# A nanobody interface on a Thiomicrospira toxin

The target is a toxin from Thiomicrospira, or possibly one domain of it.

Target sequence: MKIELSPKAQEDLSYIWDYTYHQWGTMQAETYVRNIWHAIESLKSSYNSSQSIDFVRAGYRKIQTGSHVIFFKQASDTITVIRILHQQMDISRHLSTDL

The site is mostly helical. The target's Trp17, Tyr21 and Trp37 offer aromatic surfaces, Leu5, Leu13 and Val33 add aliphatic ones, and Glu30 and Arg34 place opposite charges about a helical turn apart. The binder is a 121-residue nanobody whose three variable loops are called CDR1, CDR2 and CDR3.

Starting binder sequence: DVQLVESGGGLVQAGGSLRLSCAASGFIDDGDIMYWGRQAPGKGREWVSFILQGLGFQAYASSVKGRFTISRDNAKNTLYLQMNNLKPEDTALYYCAKNGLDESFEYYISWGQGTQVTVSS

Predicted starting complex, target first:
Amino acid sequence: MKIELSPKAQEDLSYIWDYTYHQWGTMQAETYVRNIWHAIESLKSSYNSSQSIDFVRAGYRKIQTGSHVIFFKQASDTITVIRILHQQMDISRHLSTDL
Amino acid sequence: DVQLVESGGGLVQAGGSLRLSCAASGFIDDGDIMYWGRQAPGKGREWVSFILQGLGFQAYASSVKGRFTISRDNAKNTLYLQMNNLKPEDTALYYCAKNGLDESFEYYISWGQGTQVTVSS
């Protein structure tokens, strides 16, 4: 089972780091990004515990960690993280631009 | 106990390039964050770049973005920093660091001793 970040997900994570670092410093930013990694890594063994969002985009699923929601899909043995968005963002609008 | 040893520093003209290496003497876990930081004379430490091992996610401070590239060779257990288009303000002691979890799942930081980079105008 492999994990990949889409280009947009990489940008999302960079923004999360930068924002968290400037607000709360290095330790909080590291902890938050590591927690995102833990959540993503857990998908290798607990994919079925994620929530389907087929009504927005077929084959997409989500999990929440902290104040962010991780959107992903699986093809073959690869899980692709599509976006990592703040929980209050308009999900439909942001996901439509990354497909 | 992980030991980190930096190398590759030196004196270089503005606009030049250097490649720093950080050799690790222990296991680097996928949950670890590996850093390059720097400290200029009379100034505080600032982060330069990091890589989150398990995701391959890389980040850069705004002052070096587009000029510096962090990379890793897992077979050699070595972290690299490719520094291009160097400027006098990049003059600093460059060090690598590992931020990981101990056996009790508490965060800790291991530091290298650093390698000096001096950029002349």

Numbering runs sequentially along each chain and follows no antibody scheme. All structures and effects on binding described here come from computation, not experiment. Each candidate is made from the running best, initially the starting design, and its edits carry forward only if it ranks higher.

## CDR3 and the target's charged pair

The first candidate carries Gly100Ile in CDR3, where the glycine only grazes target Arg34. The edit is predicted to be neutral. Isoleucine finds no steady partner, so its extra hydrophobic surface seems to go unused. Elsewhere, binder Phe57 picks up target Gln10, while binder Asp30 leaves target Trp37.

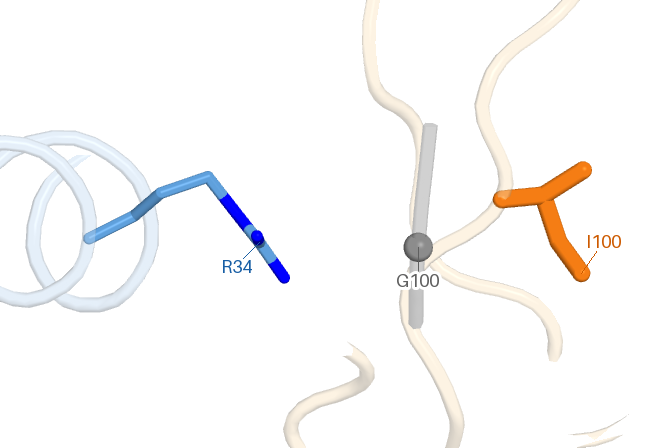
Gly100Ile beside target Arg34, with the old side chain in gray, the new one in orange and target residues in blue. Throughout, dashed lines are the polar contacts of just the one model drawn; a bond that most other predictions lack is treated as absent in the text.

Next door, Asn99Tyr replaces a residue that hydrogen-bonds to target Glu30 and makes a backbone hydrogen bond with target Arg34. This candidate ranks lower. Its complex cannot be modelled with confidence, so it is only a guess that a rigid ring fits poorly in this polar spot.

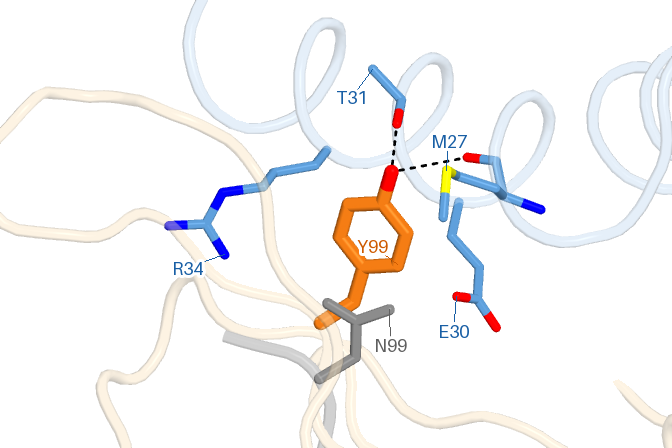
Asn99Tyr with target Met27, Glu30, Thr31 and Arg34.

Asn99Arg exchanges the same hydrogen-bonding asparagine for a long, positively charged side chain. Computed binding is essentially unchanged. Arg99 forms a salt bridge with target Glu30, binder Phe57 reaches target Val33, and binder Lys65 pairs with target Asp18. The backbone bond to target Arg34 is gone, which may offset these gains.

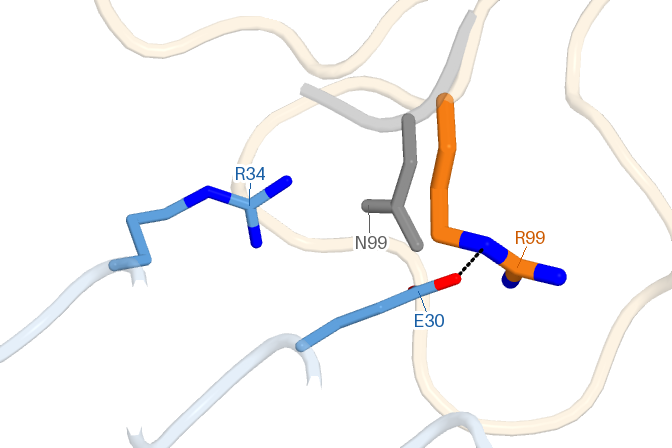
Asn99Arg beside target Glu30 and Arg34.

## CDR2 and the hydrophobic patch

Leu52Trp + Leu55Val alters two CDR2 leucines that rest against target Trp37, with Leu55 also touching target Leu5. The candidate ranks about level with the running best. Trp52 spans target Arg34 and Trp37, while the shorter Val55 keeps only Trp37. Binder Phe57 again gains target Gln10, and binder Asp30 loses target Trp37. Gains and losses may cancel, though neither edit is tested alone.

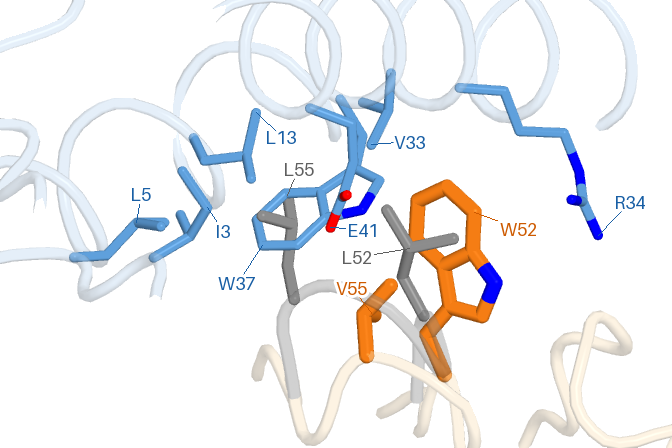
Leu52Trp + Leu55Val amid target residues including Leu5, Arg34 and Trp37.

Phe57Arg puts a charge where a CDR2 ring lies against target Leu13 and Ser14. The predicted effect is negative. No reliable arrangement of the complex emerges, but arginine is plausibly a poor substitute for a nonpolar ring beside a leucine.

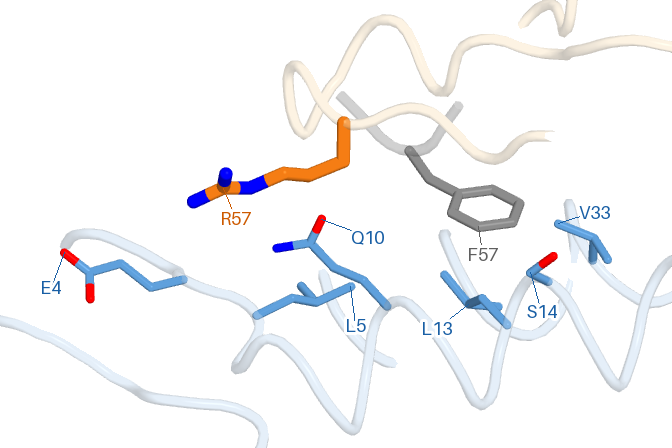
Phe57Arg with nearby target residues including Gln10, Leu13 and Ser14.

## Around target Glu30

Asp29Ser + Asn99Ser changes a CDR1 aspartate with no steady target contact, along with the CDR3 asparagine bonded to target Glu30 and Arg34. The pair is predicted to be neutral. Ser29 remains unengaged, while Ser99 preserves the asparagine's bonds and adds a hydrogen bond to target Arg34. Binder Phe57 gains target Leu5 and Gln10, and binder Asp30 loses target Trp37. A neutral pair does not establish that each edit is neutral.

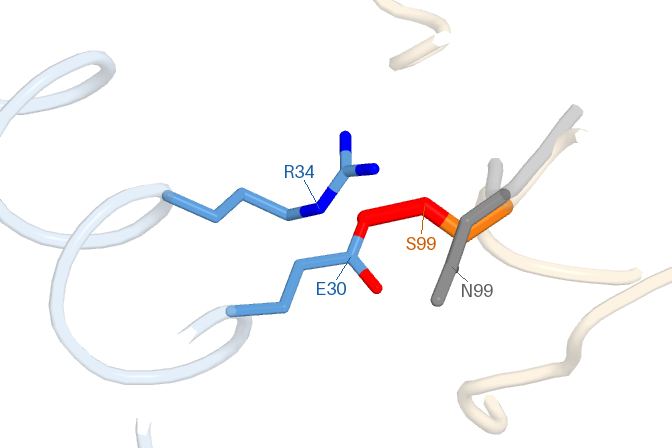
The Asn99Ser edit beside target Glu30 and Arg34.

In Leu52Phe + Tyr107Arg, the outgoing CDR2 leucine touches target Trp37 and the outgoing CDR3 tyrosine leans on target Arg34. This candidate ranks higher and becomes the running best. Phe52 covers target Val33, Arg34 and Trp37, while Arg107 lies against target Met27 and forms a salt bridge with target Glu30. Broader packing and charge pairing are both plausible reasons, and the credit cannot be divided between them.

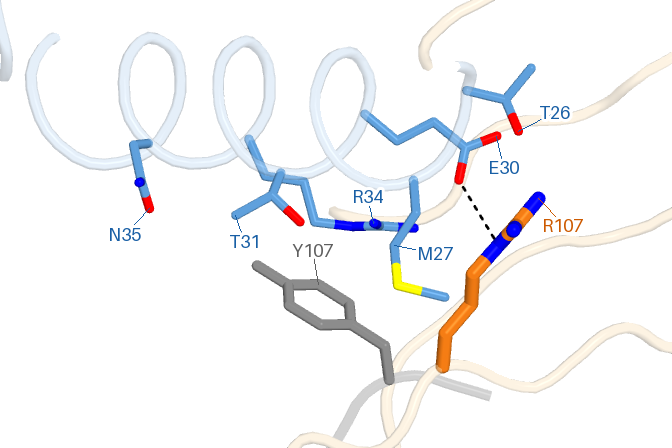
The Tyr107Arg edit near target Met27, Glu30 and Arg34.

On this background, Asn99Ser alone replaces the asparagine, which still bonds to target Glu30 and Arg34. Computed binding goes up sharply, and the edit joins the running best. Serine makes the same hydrogen bonds as asparagine, so the contacts do not explain the gain. A smaller residue may fit better now that binder Arg107 also engages target Glu30, or Asp29Ser may have masked a benefit earlier.

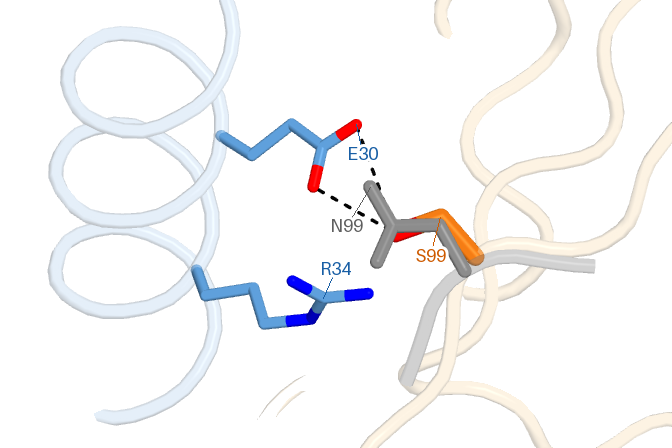
Asn99Ser with target Glu30 and Arg34.

Tyr35Arg changes a CDR1 tyrosine that both packs against target Glu30 and hydrogen-bonds to it. The edit is predicted to be strongly deleterious. Arg35 does form a salt bridge with that glutamate, but the ring's packing disappears and binder Asp30 loses target Trp37. With binder Arg107 already paired to the glutamate, another positive charge probably offers too little to replace the tyrosine.

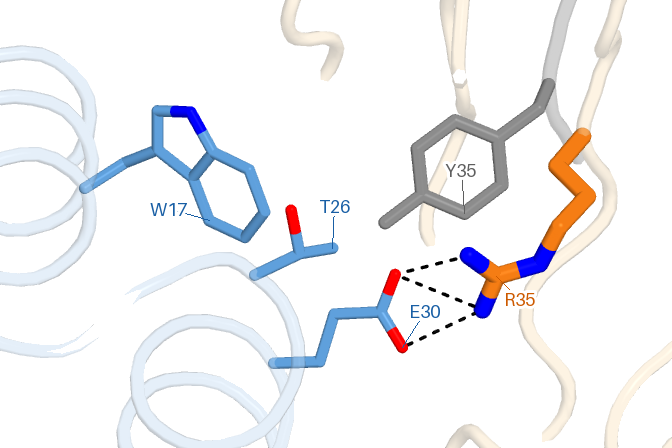
Tyr35Arg near target Trp17, Thr26 and Glu30.

## The loops around target Trp37

Asp29Leu + Asp30Tyr removes neighboring CDR1 charges. In the running best, Asp29 just brushes target Trp37 and Asp30 rests against it. The candidate ranks lower. Leu29 has no steady contact, while Tyr30 keeps target Trp37 and adds packing and a hydrogen bond with target Glu41.

The binder also shifts. Its Tyr35 packs against target Thr26 instead of Glu30, its framework Trp47 trades a hydrogen bond to target Tyr21 for contacts with target Asp18, and its Leu55 leaves target Leu5. These disturbances may outweigh the local gain.

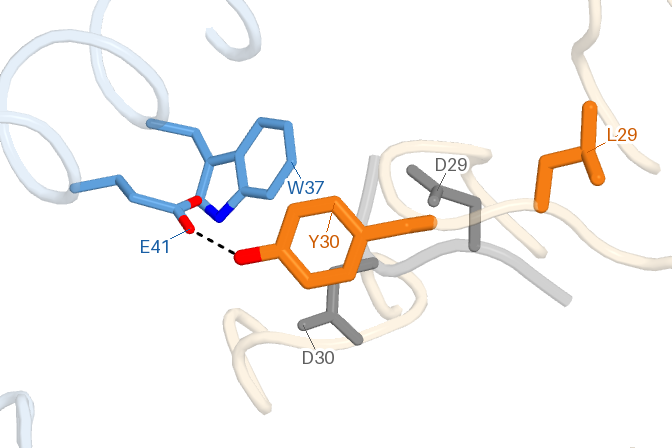
Asp29Leu + Asp30Tyr with target Trp37 and Glu41.

Asp29Ile changes only the aspartate that brushes target Trp37. Computed binding goes down. Ile29 has no lasting partner, and contacts vanish between binder Asp30 and target Trp37, and between the binder's Gly31 backbone and target Arg34. Binder Trp47 also loses its hydrogen bond to target Tyr21. New links from binder Asp32 and Ser99 to target Arg34, and from binder Phe57 to target Gln10, apparently do not compensate. Asp29 may therefore help set the shape of its loop.

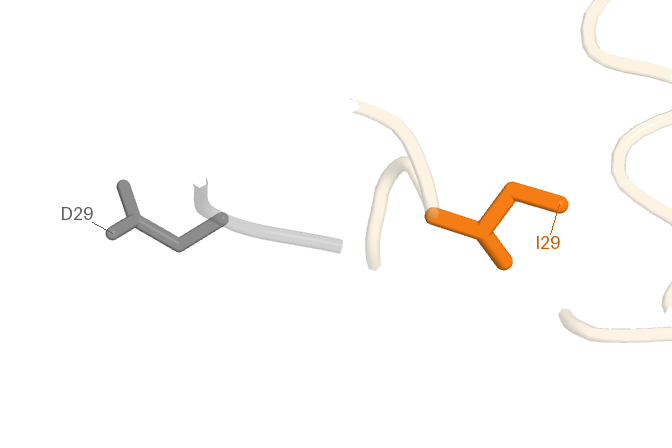
Asp29Ile, with the old binder laid onto the new pose and no target residue close enough to draw.

Gly31Thr adds a side chain where the CDR1 backbone hydrogen-bonds to target Arg34. The predicted effect is negligible, so glycine stays. Threonine retains the bond and touches target Trp37, suggesting that the position has spare room but gains little from filling it.

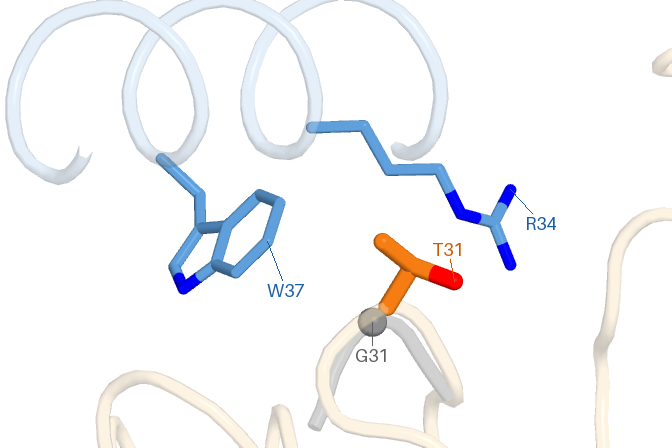
Gly31Thr beside target Arg34 and Trp37.

Asp30Tyr + Gly100Val replaces the CDR1 aspartate lying on target Trp37 and the CDR3 glycine at the fringe of target Arg34. This candidate ranks far lower. Both new residues keep much the same contacts, but binder Gly31 loses its backbone bond to target Arg34. Either bulkier residue could be distorting a loop, and the pair does not reveal which.

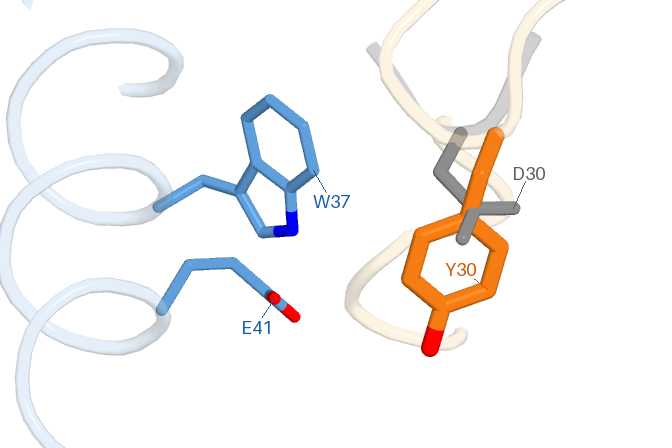
The Asp30Tyr edit near target Trp37 and Glu41.

Asp30Leu + Phe52Val changes that same aspartate on target Trp37, together with the CDR2 ring covering target Val33, Arg34 and Trp37. The predicted effect is strongly negative. Leu30 still meets target Trp37, but Val52 scarcely reaches target Val33, and binder Phe57 loses contact with target Trp17. Lost packing at position 52 is the likelier cause, although Asp30Leu may contribute.

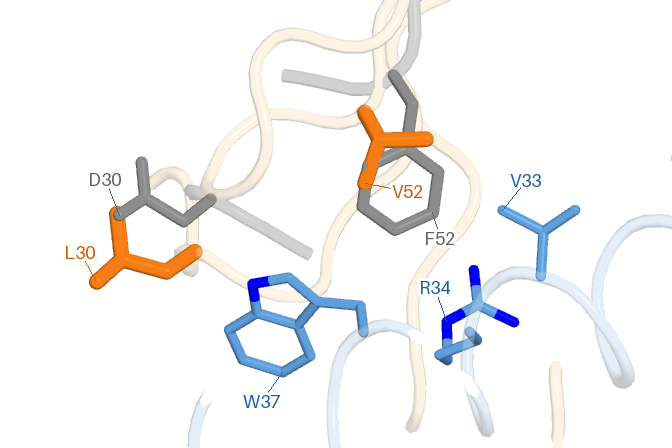
Asp30Leu + Phe52Val with target Val33, Arg34 and Trp37.

## Between target Trp17 and Arg34

Ile33Phe enlarges a CDR1 side chain that sits against target Glu30 and Arg34. The edit is predicted to be beneficial and is carried forward. Phe33 keeps those neighbors and extends to target Trp17 and Val33, while binder Phe57 also gains target Val33. The ring probably fills space between the charged pair and the hydrophobic surface that isoleucine leaves open.

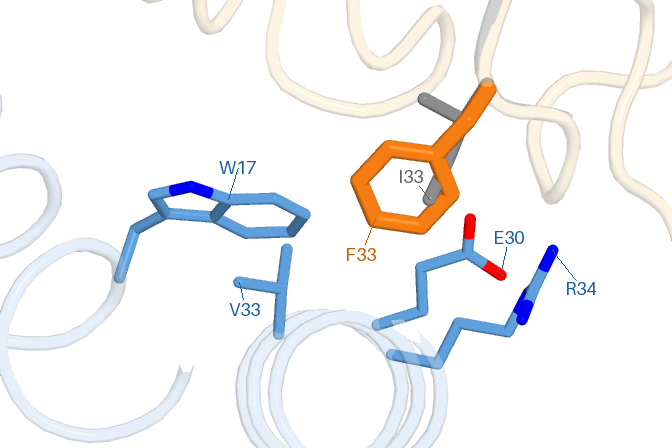
Ile33Phe among target Trp17, Glu30, Val33 and Arg34.

Phe33Arg + Gly100Leu replaces this ring, which touches target Trp17, Glu30, Val33 and Arg34, and the CDR3 glycine that skims target Arg34. Computed binding goes down steeply. The modelled complex is too uncertain for contacts to be read. Burying a positive charge beside target Arg34 could be costly, but the leucine's role is unresolved.

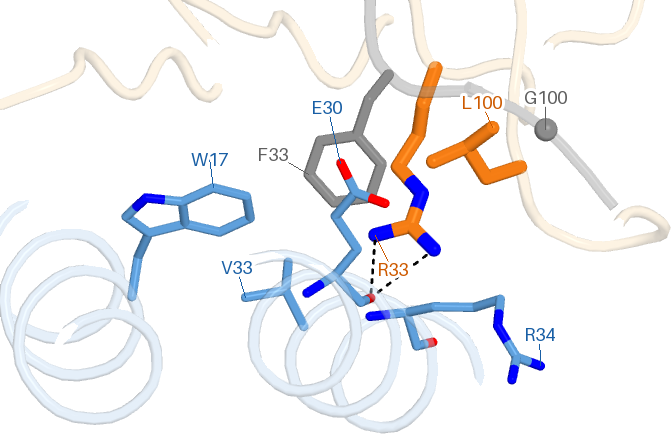
Phe33Arg + Gly100Leu with target Trp17, Glu30, Val33 and Arg34.

Asp32Lys + Phe50Asp reverses a CDR1 charge in slight contact with target Arg34 and replaces a CDR2 ring resting on target Trp17. The candidate ranks far lower, again without a trustworthy structure. Lysine may repel the target's arginine, and aspartate would put a charge against the tryptophan in place of aromatic packing. Either or both could account for the drop.

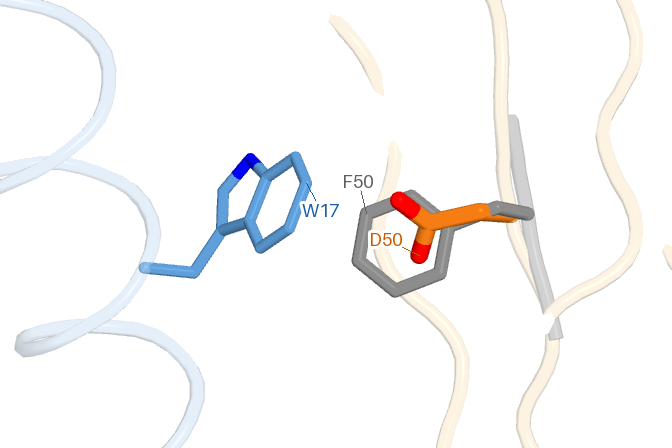
The Phe50Asp edit beside target Trp17, with the variant laid onto the earlier design's pose.

## The interface as a whole

The best design overall carries Ile33Phe + Leu52Phe + Asn99Ser + Tyr107Arg. It ranks far higher than the starting design, and its interface is predicted with confidence.

Final binder sequence: DVQLVESGGGLVQAGGSLRLSCAASGFIDDGDFMYWGRQAPGKGREWVSFIFQGLGFQAYASSVKGRFTISRDNAKNTLYLQMNNLKPEDTALYYCAKSGLDESFERYISWGQGTQVTVSS

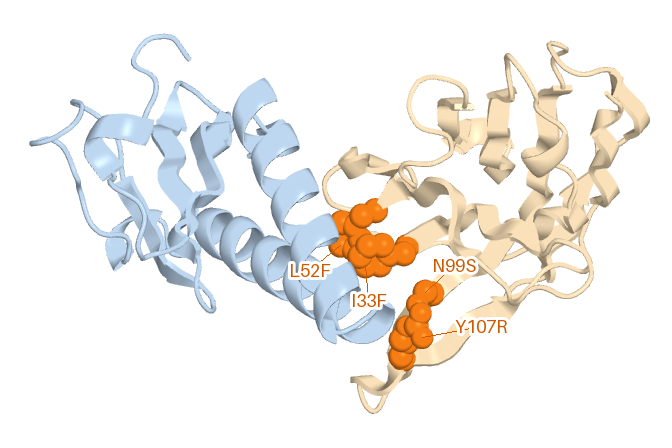
The whole final complex, with the target in pale blue, the binder in pale orange and side chains that differ from the start as orange spheres.

The predictions favor a broad aromatic surface against the target's helices. Binder Phe33 reaches from target Trp17 to Arg34, and binder Phe52 continues the cover to target Trp37. The binder's Trp47, Phe50 and Phe57 gather around target Trp17, and its Leu55 lies on target Leu5 and Trp37. Phenylalanine has support from single edits at binder positions 33 and 57, whereas the evidence at 50 and 52 comes from pairs.

At target Glu30, the favored binder partners are a tyrosine at 35 that packs and hydrogen-bonds, a small polar serine at 99, and a salt-bridging arginine at 107. That arginine is tested only alongside Phe52, and the serine's benefit is seen only with both present. Target Arg34 is held by backbone hydrogen bonds with binder positions 31 and 99, and by packing that includes binder Leu101.

The predictions argue against replacing the binder's interface rings with charged residues, even when a salt bridge can form, and against tyrosine at 99. They also favor leaving the binder's Asp29, Asp30 and Gly100 alone, since no candidate with a more hydrophobic residue at those positions ranks higher.